Fitting a helical minibinder to FlgA

A protein surface built largely from beta strands poses a mixed chemical problem. Greasy side chains lie beside amides, charges and backbone groups, and a partner has to cover the former while making up for any water it strips from the latter. The site here is such a surface, on the flagella basal body P-ring formation protein FlgA from Thalassococcus.

The target sequence is: MKLVSALLTTVLSASTAFADSIVAARNIRPYEVLTADMLLTVPDSVDGAAMHADQLLGMEASVALFSGRTIMLSQVAPPAVVERNAIVPLIFTQGALSIEVEGRALGRGSVGERIRAMNLQSKTSLTAIVQPNGTLLVTE

The starting binder, with 63 residues and two helices, is: RERERERRRRRRRRLRRALRRLERLFRRMVAAARRSGSGSSETMELLSKIYKKIAKEIFRRFF

Predicted starting complex, target first:
Amino acid sequence: MKLVSALLTTVLSASTAFADSIVAARNIRPYEVLTADMLLTVPDSVDGAAMHADQLLGMEASVALFSGRTIMLSQVAPPAVVERNAIVPLIFTQGALSIEVEGRALGRGSVGERIRAMNLQSKTSLTAIVQPNGTLLVTE
Amino acid sequence: RERERERRRRRRRRLRRALRRLERLFRRMVAAARRSGSGSSETMELLSKIYKKIAKEIFRRFF
Repeated sequence: MKLVSALLTTVLSASTAFADSIVAARNIRPYEVLTADMLLTVPDSVDGAAMHADQLLGMEASVALFSGRTIMLSQVAPPAVVERNAIVPLIFTQGALSIEVEGRALGRGSVGERIRAMNLQSKTSLTAIVQPNGTLLVTE
Repeated sequence: RERERERRRRRRRRLRRALRRLERLFRRMVAAARRSGSGSSETMELLSKIYKKIAKEIFRRFF
């Protein structure tokens, strides 16, 4: 009798360890940054879905998300720090030399992304890497 | 079709070569100033400022 009771207790404890998923609490537009009020945790495991709100907080929606629908990890991305047409510094470095000029982003991008940009003085386009501080590091 | 990309690469290489030549000239000027005893902090600051100004003008010609 004691062995059977121990097995039942163990089984019940294991059944509470299953993964959750996150659904949208309201309609979410593309490029909106996800906040806690937009997310609801549900006791439903879905392959490819976010399992914890922490995986989604501060990310941005890549597509529209609809109220009550499961949020898939493929539907979010790191938030852009540079918007298309933003006026941002272009930084060129060589050795200890650092040159800064005014530029226009020709694409939207998150940290580490390669985007096209234009030097506003020369009107020459170039490729740059988005920096955490919102500047563009010239590469080509 | 890829000719614009190749022109940008050549421009980039010319810029980097020009900036390397400027840096070498600057290092020679600093070394010469130190050998002649003209290596005050004000002199070094002026040389550095001129170097950066010329480098920025060279960059603007290519980009």

Every structure and outcome below is a computed prediction, with no experiment to confirm it. Each mutant is made from the best design so far, the incumbent, and compared with it. Changes are always to the binder, and residues numbered 92 and above always belong to the target.

Q: Should changing leucine 19 to asparagine make binding worse?

A: Yes, it is predicted to bind worse than the starting design. Leu19, in the first helix, rests against the target's Phe92 and Leu97. Asparagine is similar in size but polar, and probably a poor partner for those greasy side chains. The mutant cannot be placed reliably on the target, so its contacts are unknown.

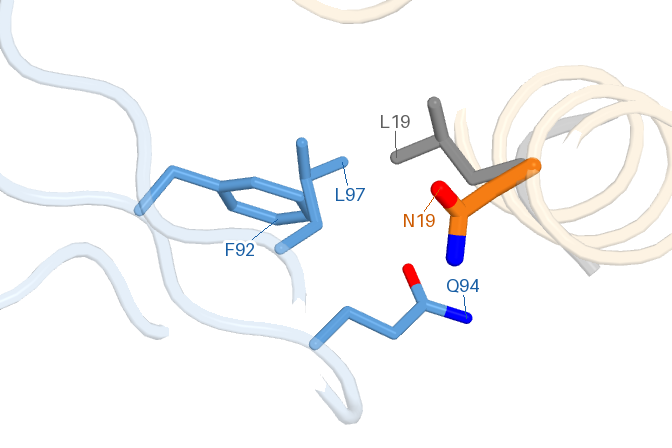
Leucine 19 to asparagine, with the old side chain in gray, the new one in orange and target residues Phe92, Gln94 and Leu97 in blue. Throughout, dashed lines are the polar contacts of just the one model drawn; the text goes by what most predictions agree on, which may be fewer bonds.

Q: How does changing leucine 19 to arginine and lysine 52 to alanine compare with the incumbent?

A: Its predicted affinity falls short. Lys52, in the second helix, only grazes the target's Leu97, while arginine at 19 brings a charge to a hydrophobic contact. The arginine is the likelier cause, but two changes and an uncertain bound structure leave that unproven.

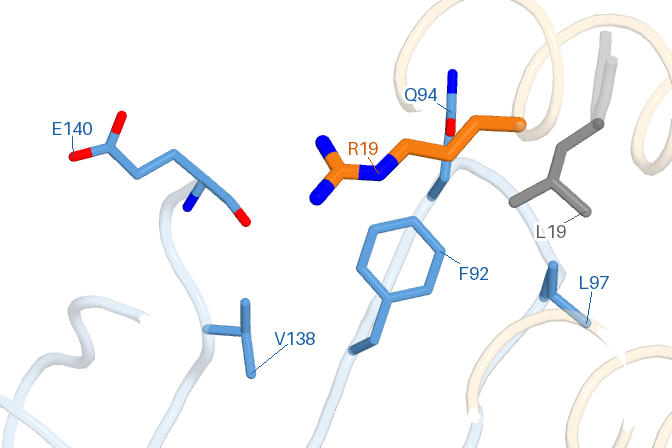
Leucine 19 to arginine, shown with target residues Phe92, Leu97 and Glu140.

Q: Does changing arginine 16 to glutamine and leucine 19 to tyrosine strengthen binding?

A: No, modelled binding weakens. Arg16, in the first helix, lies against the target's Gln94 and hydrogen bonds to it through its own backbone. Glutamine shortens that side chain, and tyrosine adds bulk and a hydroxyl at 19. Either could hurt, and no dependable complex emerges to show which.

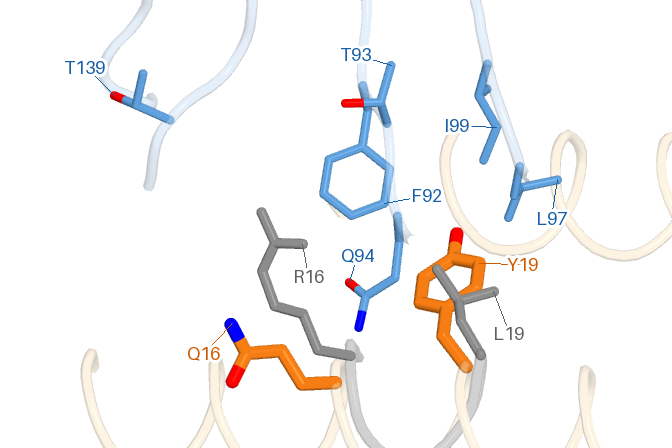
Leucine 19 to tyrosine and arginine 16 to glutamine, with target residues Phe92, Gln94 and Leu97.

Q: Is binding gained or reduced with arginine 12 to valine and alanine 55 to leucine?

A: Reduced, the prediction says. Arg12, in the first helix, hydrogen bonds to the backbone of the target's Thr139 and Glu140, which a valine side chain cannot do. Ala55, in the second, sits against Leu97, where leucine may be too large. Both explanations are tentative, since the mutant's placement is unresolved.

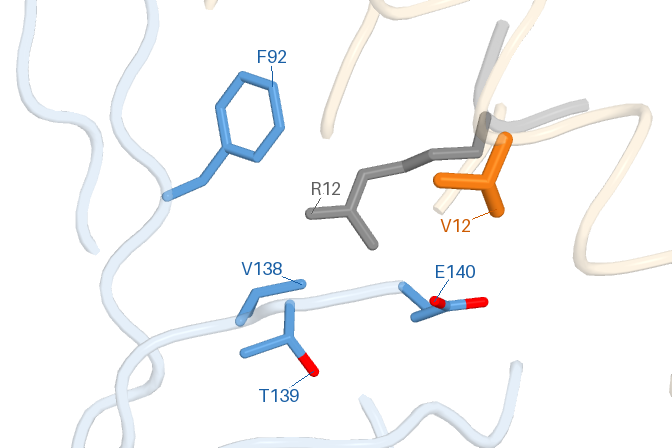
Arginine 12 to valine, with target residues Phe92, Thr139 and Glu140.

Q: Would leucine 19 to phenylalanine with lysine 56 to leucine bind worse than the incumbent?

A: No, it is expected to bind about the same, so the starting design stays. Phenylalanine keeps position 19 hydrophobic, and leucine might stand in for the carbon chain of Lys56, which lies on the target's Ile99. That would fit a preference for nonpolar residues at 19, though the changes could offset each other and the bound geometry is uncertain.

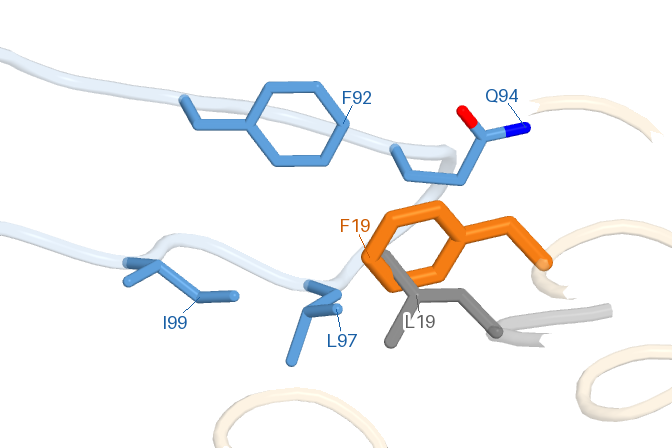
Leucine 19 to phenylalanine, with target residues Phe92, Leu97 and Ile99.

Q: How does the mutant with lysine 56 to glutamate and phenylalanine 62 to glutamine measure up?

A: It trails the incumbent in predicted affinity. Glutamate reverses the charge at 56, perhaps unfavorably near the target's Glu100. Phe62 has no consistent target contact, but could support the binder's own second helix. Without a trustworthy structure, the cause stays open.

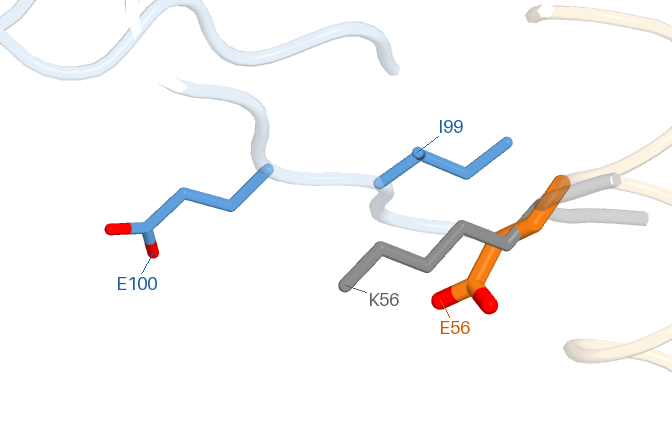
Lysine 56 to glutamate, with target residues Ile99 and Glu100.

Q: Does arginine 16 to tyrosine tighten binding?

A: No, computed binding is weaker, and this time position 16 alone is responsible. A rigid ring may lie along the target's Gln94 less comfortably than a flexible chain, or the positive charge may matter. The mutant settles into no clear binding mode.

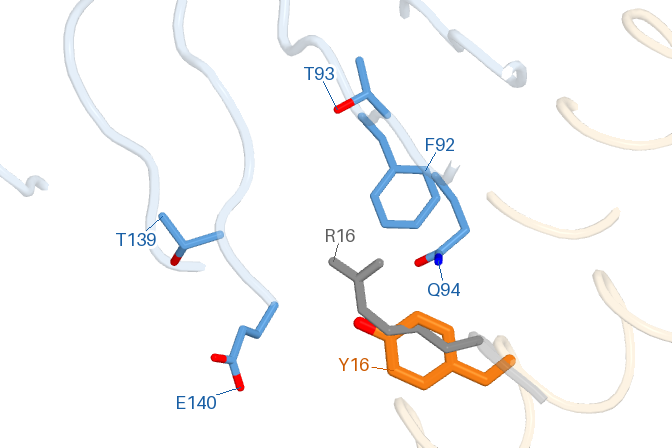
Arginine 16 to tyrosine, with target residues Phe92, Thr93 and Gln94.

Q: Do arginine 16 to lysine and phenylalanine 63 to methionine bring a gain or a loss in binding?

A: A predicted gain, and both changes enter the incumbent. Lys16 remains positive and still leans on the target's Gln94, though the backbone hydrogen bond is absent here. Met63, at the binder's tail, does what phenylalanine does, touching Leu126 and Glu140 while its backbone bonds to Asn119 and Ser122. These similar contacts do not explain the gain, and neither change can take the credit alone.

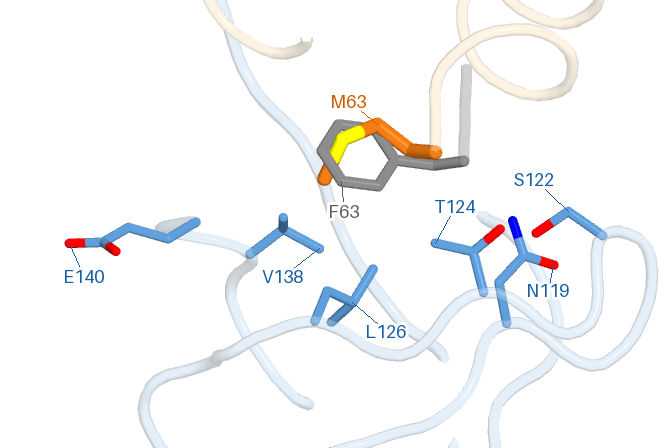
Phenylalanine 63 to methionine, with target residues Asn119, Ser122, Leu126 and Glu140.

Q: Should tyrosine 51 to methionine with lysine 56 to glutamine weaken binding?

A: Yes, the pair is predicted to bind worse. In the second helix, position 51 loses its hold on the target's Leu97, as does Ala55. Gln56 keeps a hydrogen bond to the Glu100 backbone but leaves Ile99. New contacts from Leu19 to Ile99 and from Glu23 to Ala96 apparently fail to repay the lost packing.

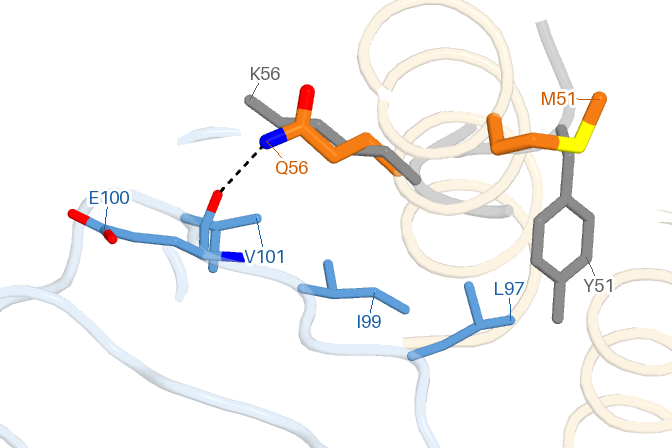
Lysine 56 to glutamine and tyrosine 51 to methionine, with target residues Leu97, Ile99 and Glu100.

Q: How does phenylalanine 59 to leucine compare with the incumbent?

A: It falls far short in predicted affinity. Phe59 reaches from the second helix to the target's Phe92, Ile99 and Val101. With leucine, no convincing complex forms in the prediction. Being hydrophobic seems insufficient here, perhaps because only a broad, flat ring spans this patch.

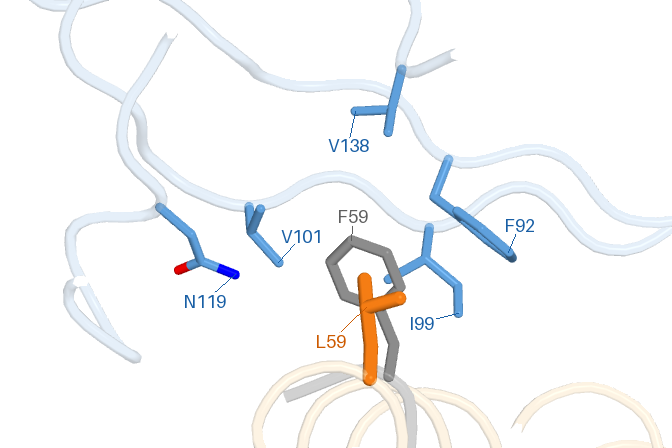
Phenylalanine 59 to leucine, with target residues Phe92, Ile99 and Val101.

Q: Does arginine 60 to leucine strengthen binding?

A: Yes, predicted binding is far stronger, and Leu60 is carried forward. Arg60, in the second helix, rests on the target's Gln121, whereas leucine only brushes Val101, Asn119, Gln121 and Ser122. Such light contacts do not account for so large a gain. One possibility is that leucine avoids the cost of partly burying a charge.

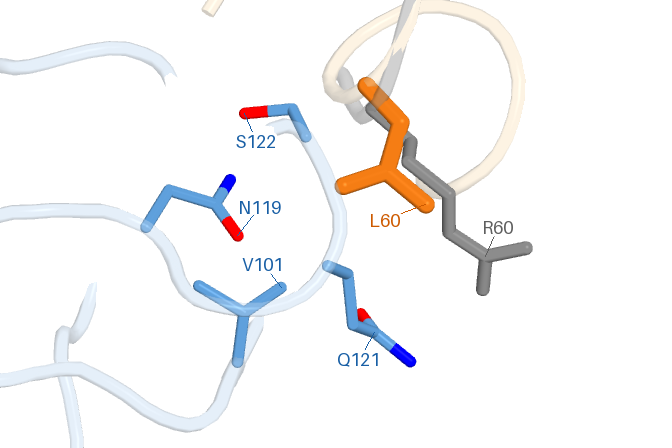
Arginine 60 to leucine, with target residues Val101, Asn119, Gln121 and Ser122.

Q: Is binding gained or reduced with phenylalanine 59 to tyrosine?

A: Reduced, as modelled. The ring still meets the target's Phe92, Ile99 and Val101, but the binder's Met63 loses Leu126 and gains a backbone hydrogen bond to Thr124. The added hydroxyl may be awkward to bury and may nudge the tail aside.

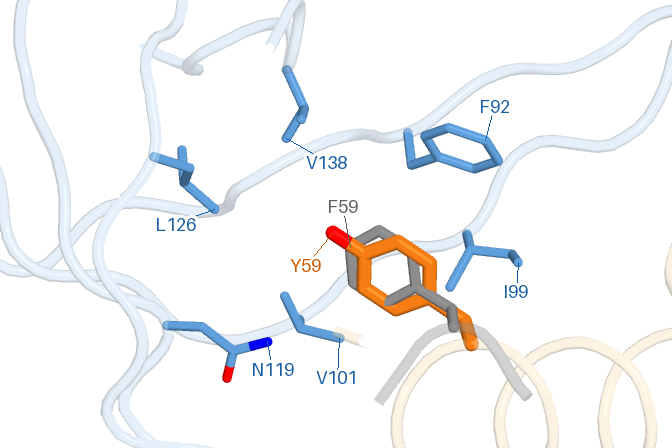
Phenylalanine 59 to tyrosine, with target residues Phe92, Ile99, Val101 and Leu126.

Q: Should the arginine 12 to methionine mutant bind worse than the incumbent?

A: No, it is expected to bind better, and it becomes the incumbent. Met12 gives up a hydrogen bond to the target's Thr139 backbone, keeps contact with Glu140 and adds Phe92. The binder's Arg8 now lies against Arg116, and Arg11 bonds to the Ser125 backbone. A long nonpolar chain may reach Phe92 where the earlier valine could not, although that mutant also carries a second change.

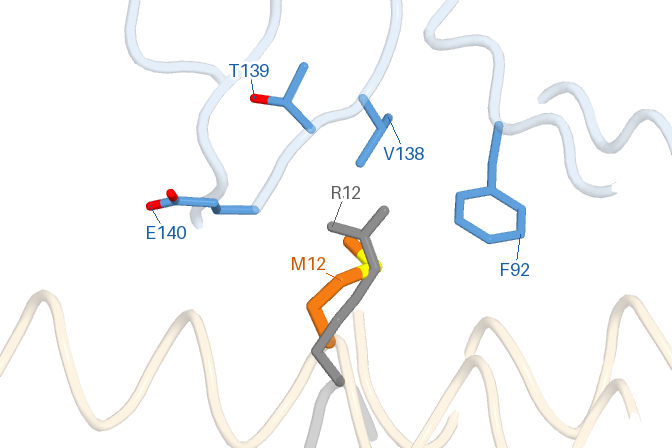
Arginine 12 to methionine, with target residues Phe92, Thr139 and Glu140.

Q: Where does lysine 56 to arginine stand against the incumbent?

A: It is a close match in predicted affinity and is not kept. Arginine preserves the contact with the target's Ile99 and adds hydrogen bonds to Gln121 and the Glu100 backbone, while Arg9 gains a salt bridge to Glu140. These polar links may earn little because they replace good interactions with water.

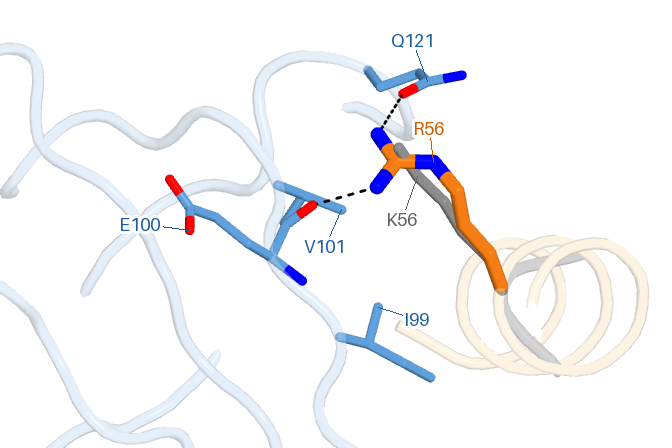
Lysine 56 to arginine, with target residues Ile99, Glu100 and Gln121.

Q: Does methionine 63 to threonine improve binding?

A: No, computed binding gets weaker. Threonine still touches the target's Leu126 and bonds to Ser122. Its side chain takes over the hydrogen bond to Asn119, and its backbone adds one to Thr124. The contacts show no obvious loss, but a short polar residue may cover Leu126 less well.

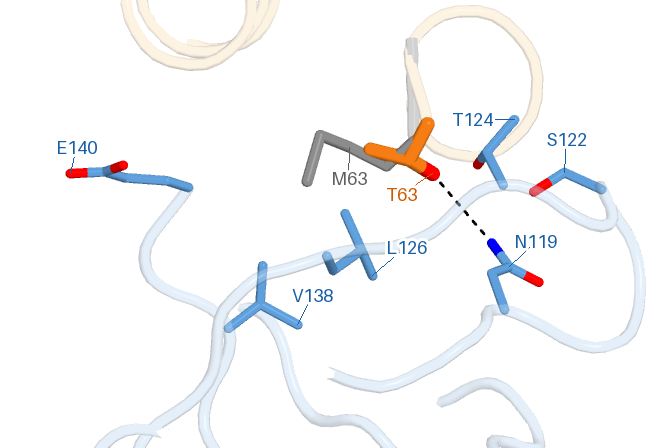
Methionine 63 to threonine, with target residues Asn119, Ser122, Thr124 and Leu126.

Q: Is binding gained or lost with arginine 9 to lysine?

A: Neither, as predicted binding is about the same, and Arg9 stays. Both residues just skim the target's Glu140 from the first helix. Swapping one positive side chain for another at the fringe probably alters little.

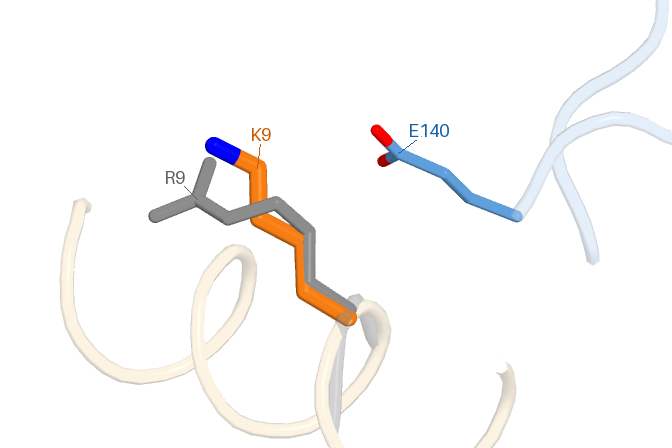
Arginine 9 to lysine, with target residue Glu140.

Q: Should phenylalanine 59 to isoleucine make binding worse?

A: Yes, far worse in the prediction. The ring that covers the target's Phe92, Ile99 and Val101 is gone, and the binder's position becomes uncertain. Isoleucine also suits helices less well, but the similar result with leucine points to the missing ring as the shared cause.

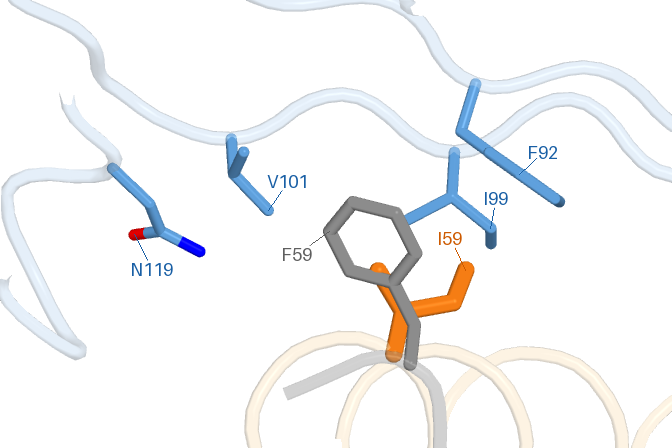
Phenylalanine 59 to isoleucine, with target residues Phe92, Ile99 and Val101.

Q: How does methionine 63 to phenylalanine compare with the incumbent?

A: The two match closely in modelled affinity, so Met63 remains. Phenylalanine keeps the backbone bonds to the target's Asn119 and Ser122 and the contact with Leu126. It also touches Glu140, while Met12 shifts from Glu140 to Thr139. This reversal hints that Lys16 matters in the earlier paired gain, though the surrounding design is now different.

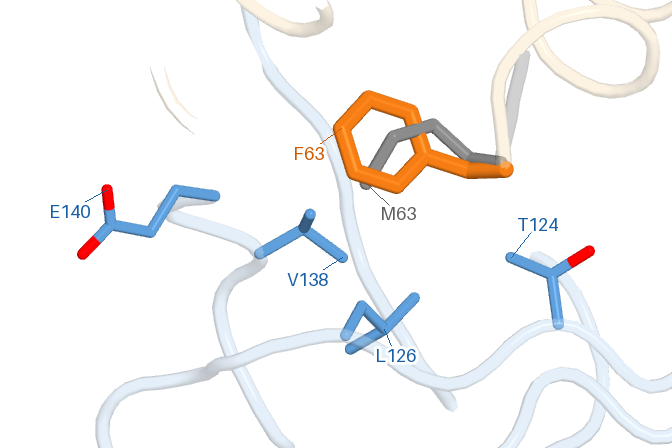
Methionine 63 to phenylalanine, with target residues Thr124, Leu126 and Glu140.

Q: Do arginine 8 to lysine and phenylalanine 59 to tyrosine strengthen binding?

A: No, predicted binding weakens. Lys8, in the first helix, stops resting on the target's Arg116 but remains near its like charge. Tyr59 keeps the ring's contacts, and Ala55 and Leu60 pick up Ile99 and Val101 respectively. However, Arg11 loses its bond to Ser125, and Met63 trades Asn119 and Leu126 for Thr124. The tail shifts much as it does with tyrosine alone, suggesting that the hydroxyl contributes.

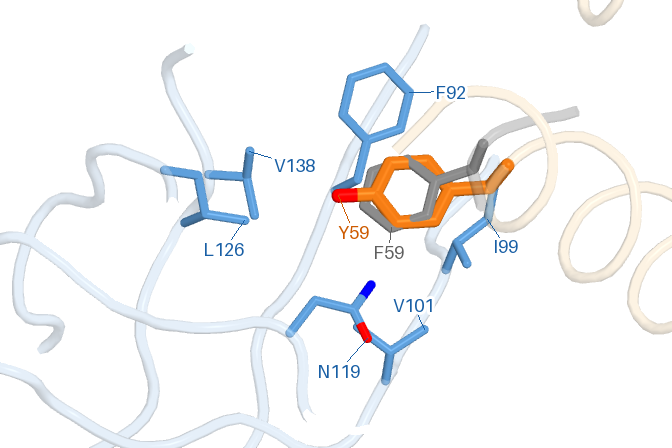
Phenylalanine 59 to tyrosine, with target residues Phe92, Val101, Asn119 and Leu126.

The best design overall carries arginine 12 to methionine, arginine 16 to lysine, arginine 60 to leucine and phenylalanine 63 to methionine. It is predicted to bind far better than the start, with a confidently modelled interface.

Its sequence is: RERERERRRRRMRRLKRALRRLERLFRRMVAAARRSGSGSSETMELLSKIYKKIAKEIFLRFM

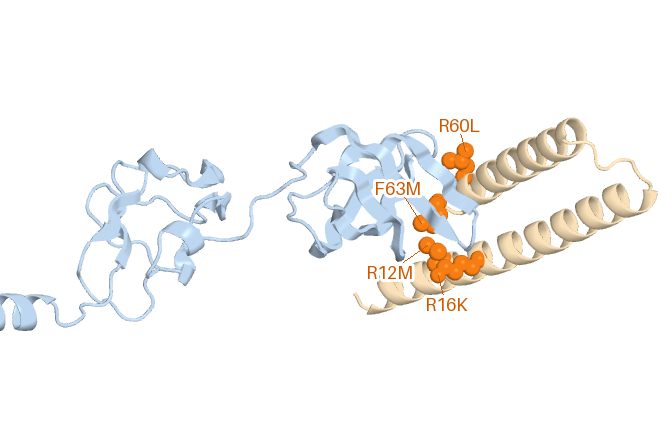
The whole final complex, with the target in pale blue, the binder in pale orange and the side chains that differ from the start as orange spheres.

The predictions favor a binder that covers the target's Phe92, Leu97, Ile99 and Val101 with well-fitted nonpolar groups. Phenylalanine at 59 is the clearest preference, supported by Leu15, Tyr51, a small Ala55 and a hydrophobic residue at 19. Methionine at 12 and leucine at 60 each do better than arginine. Toward the edges, the predictions favor a flexible positive chain at 16 beside Gln94, lysine or arginine at 56 over Ile99, and methionine or phenylalanine at 63, covering Leu126 while the backbone bonds to Asn119 and Ser122.

They argue against leucine, isoleucine or tyrosine at 59, polar residues at 19, tyrosine at 16 and threonine at 63. Extra hydrogen bonds are an unreliable guide on this surface, where the shape and reach of nonpolar side chains appear to count for more.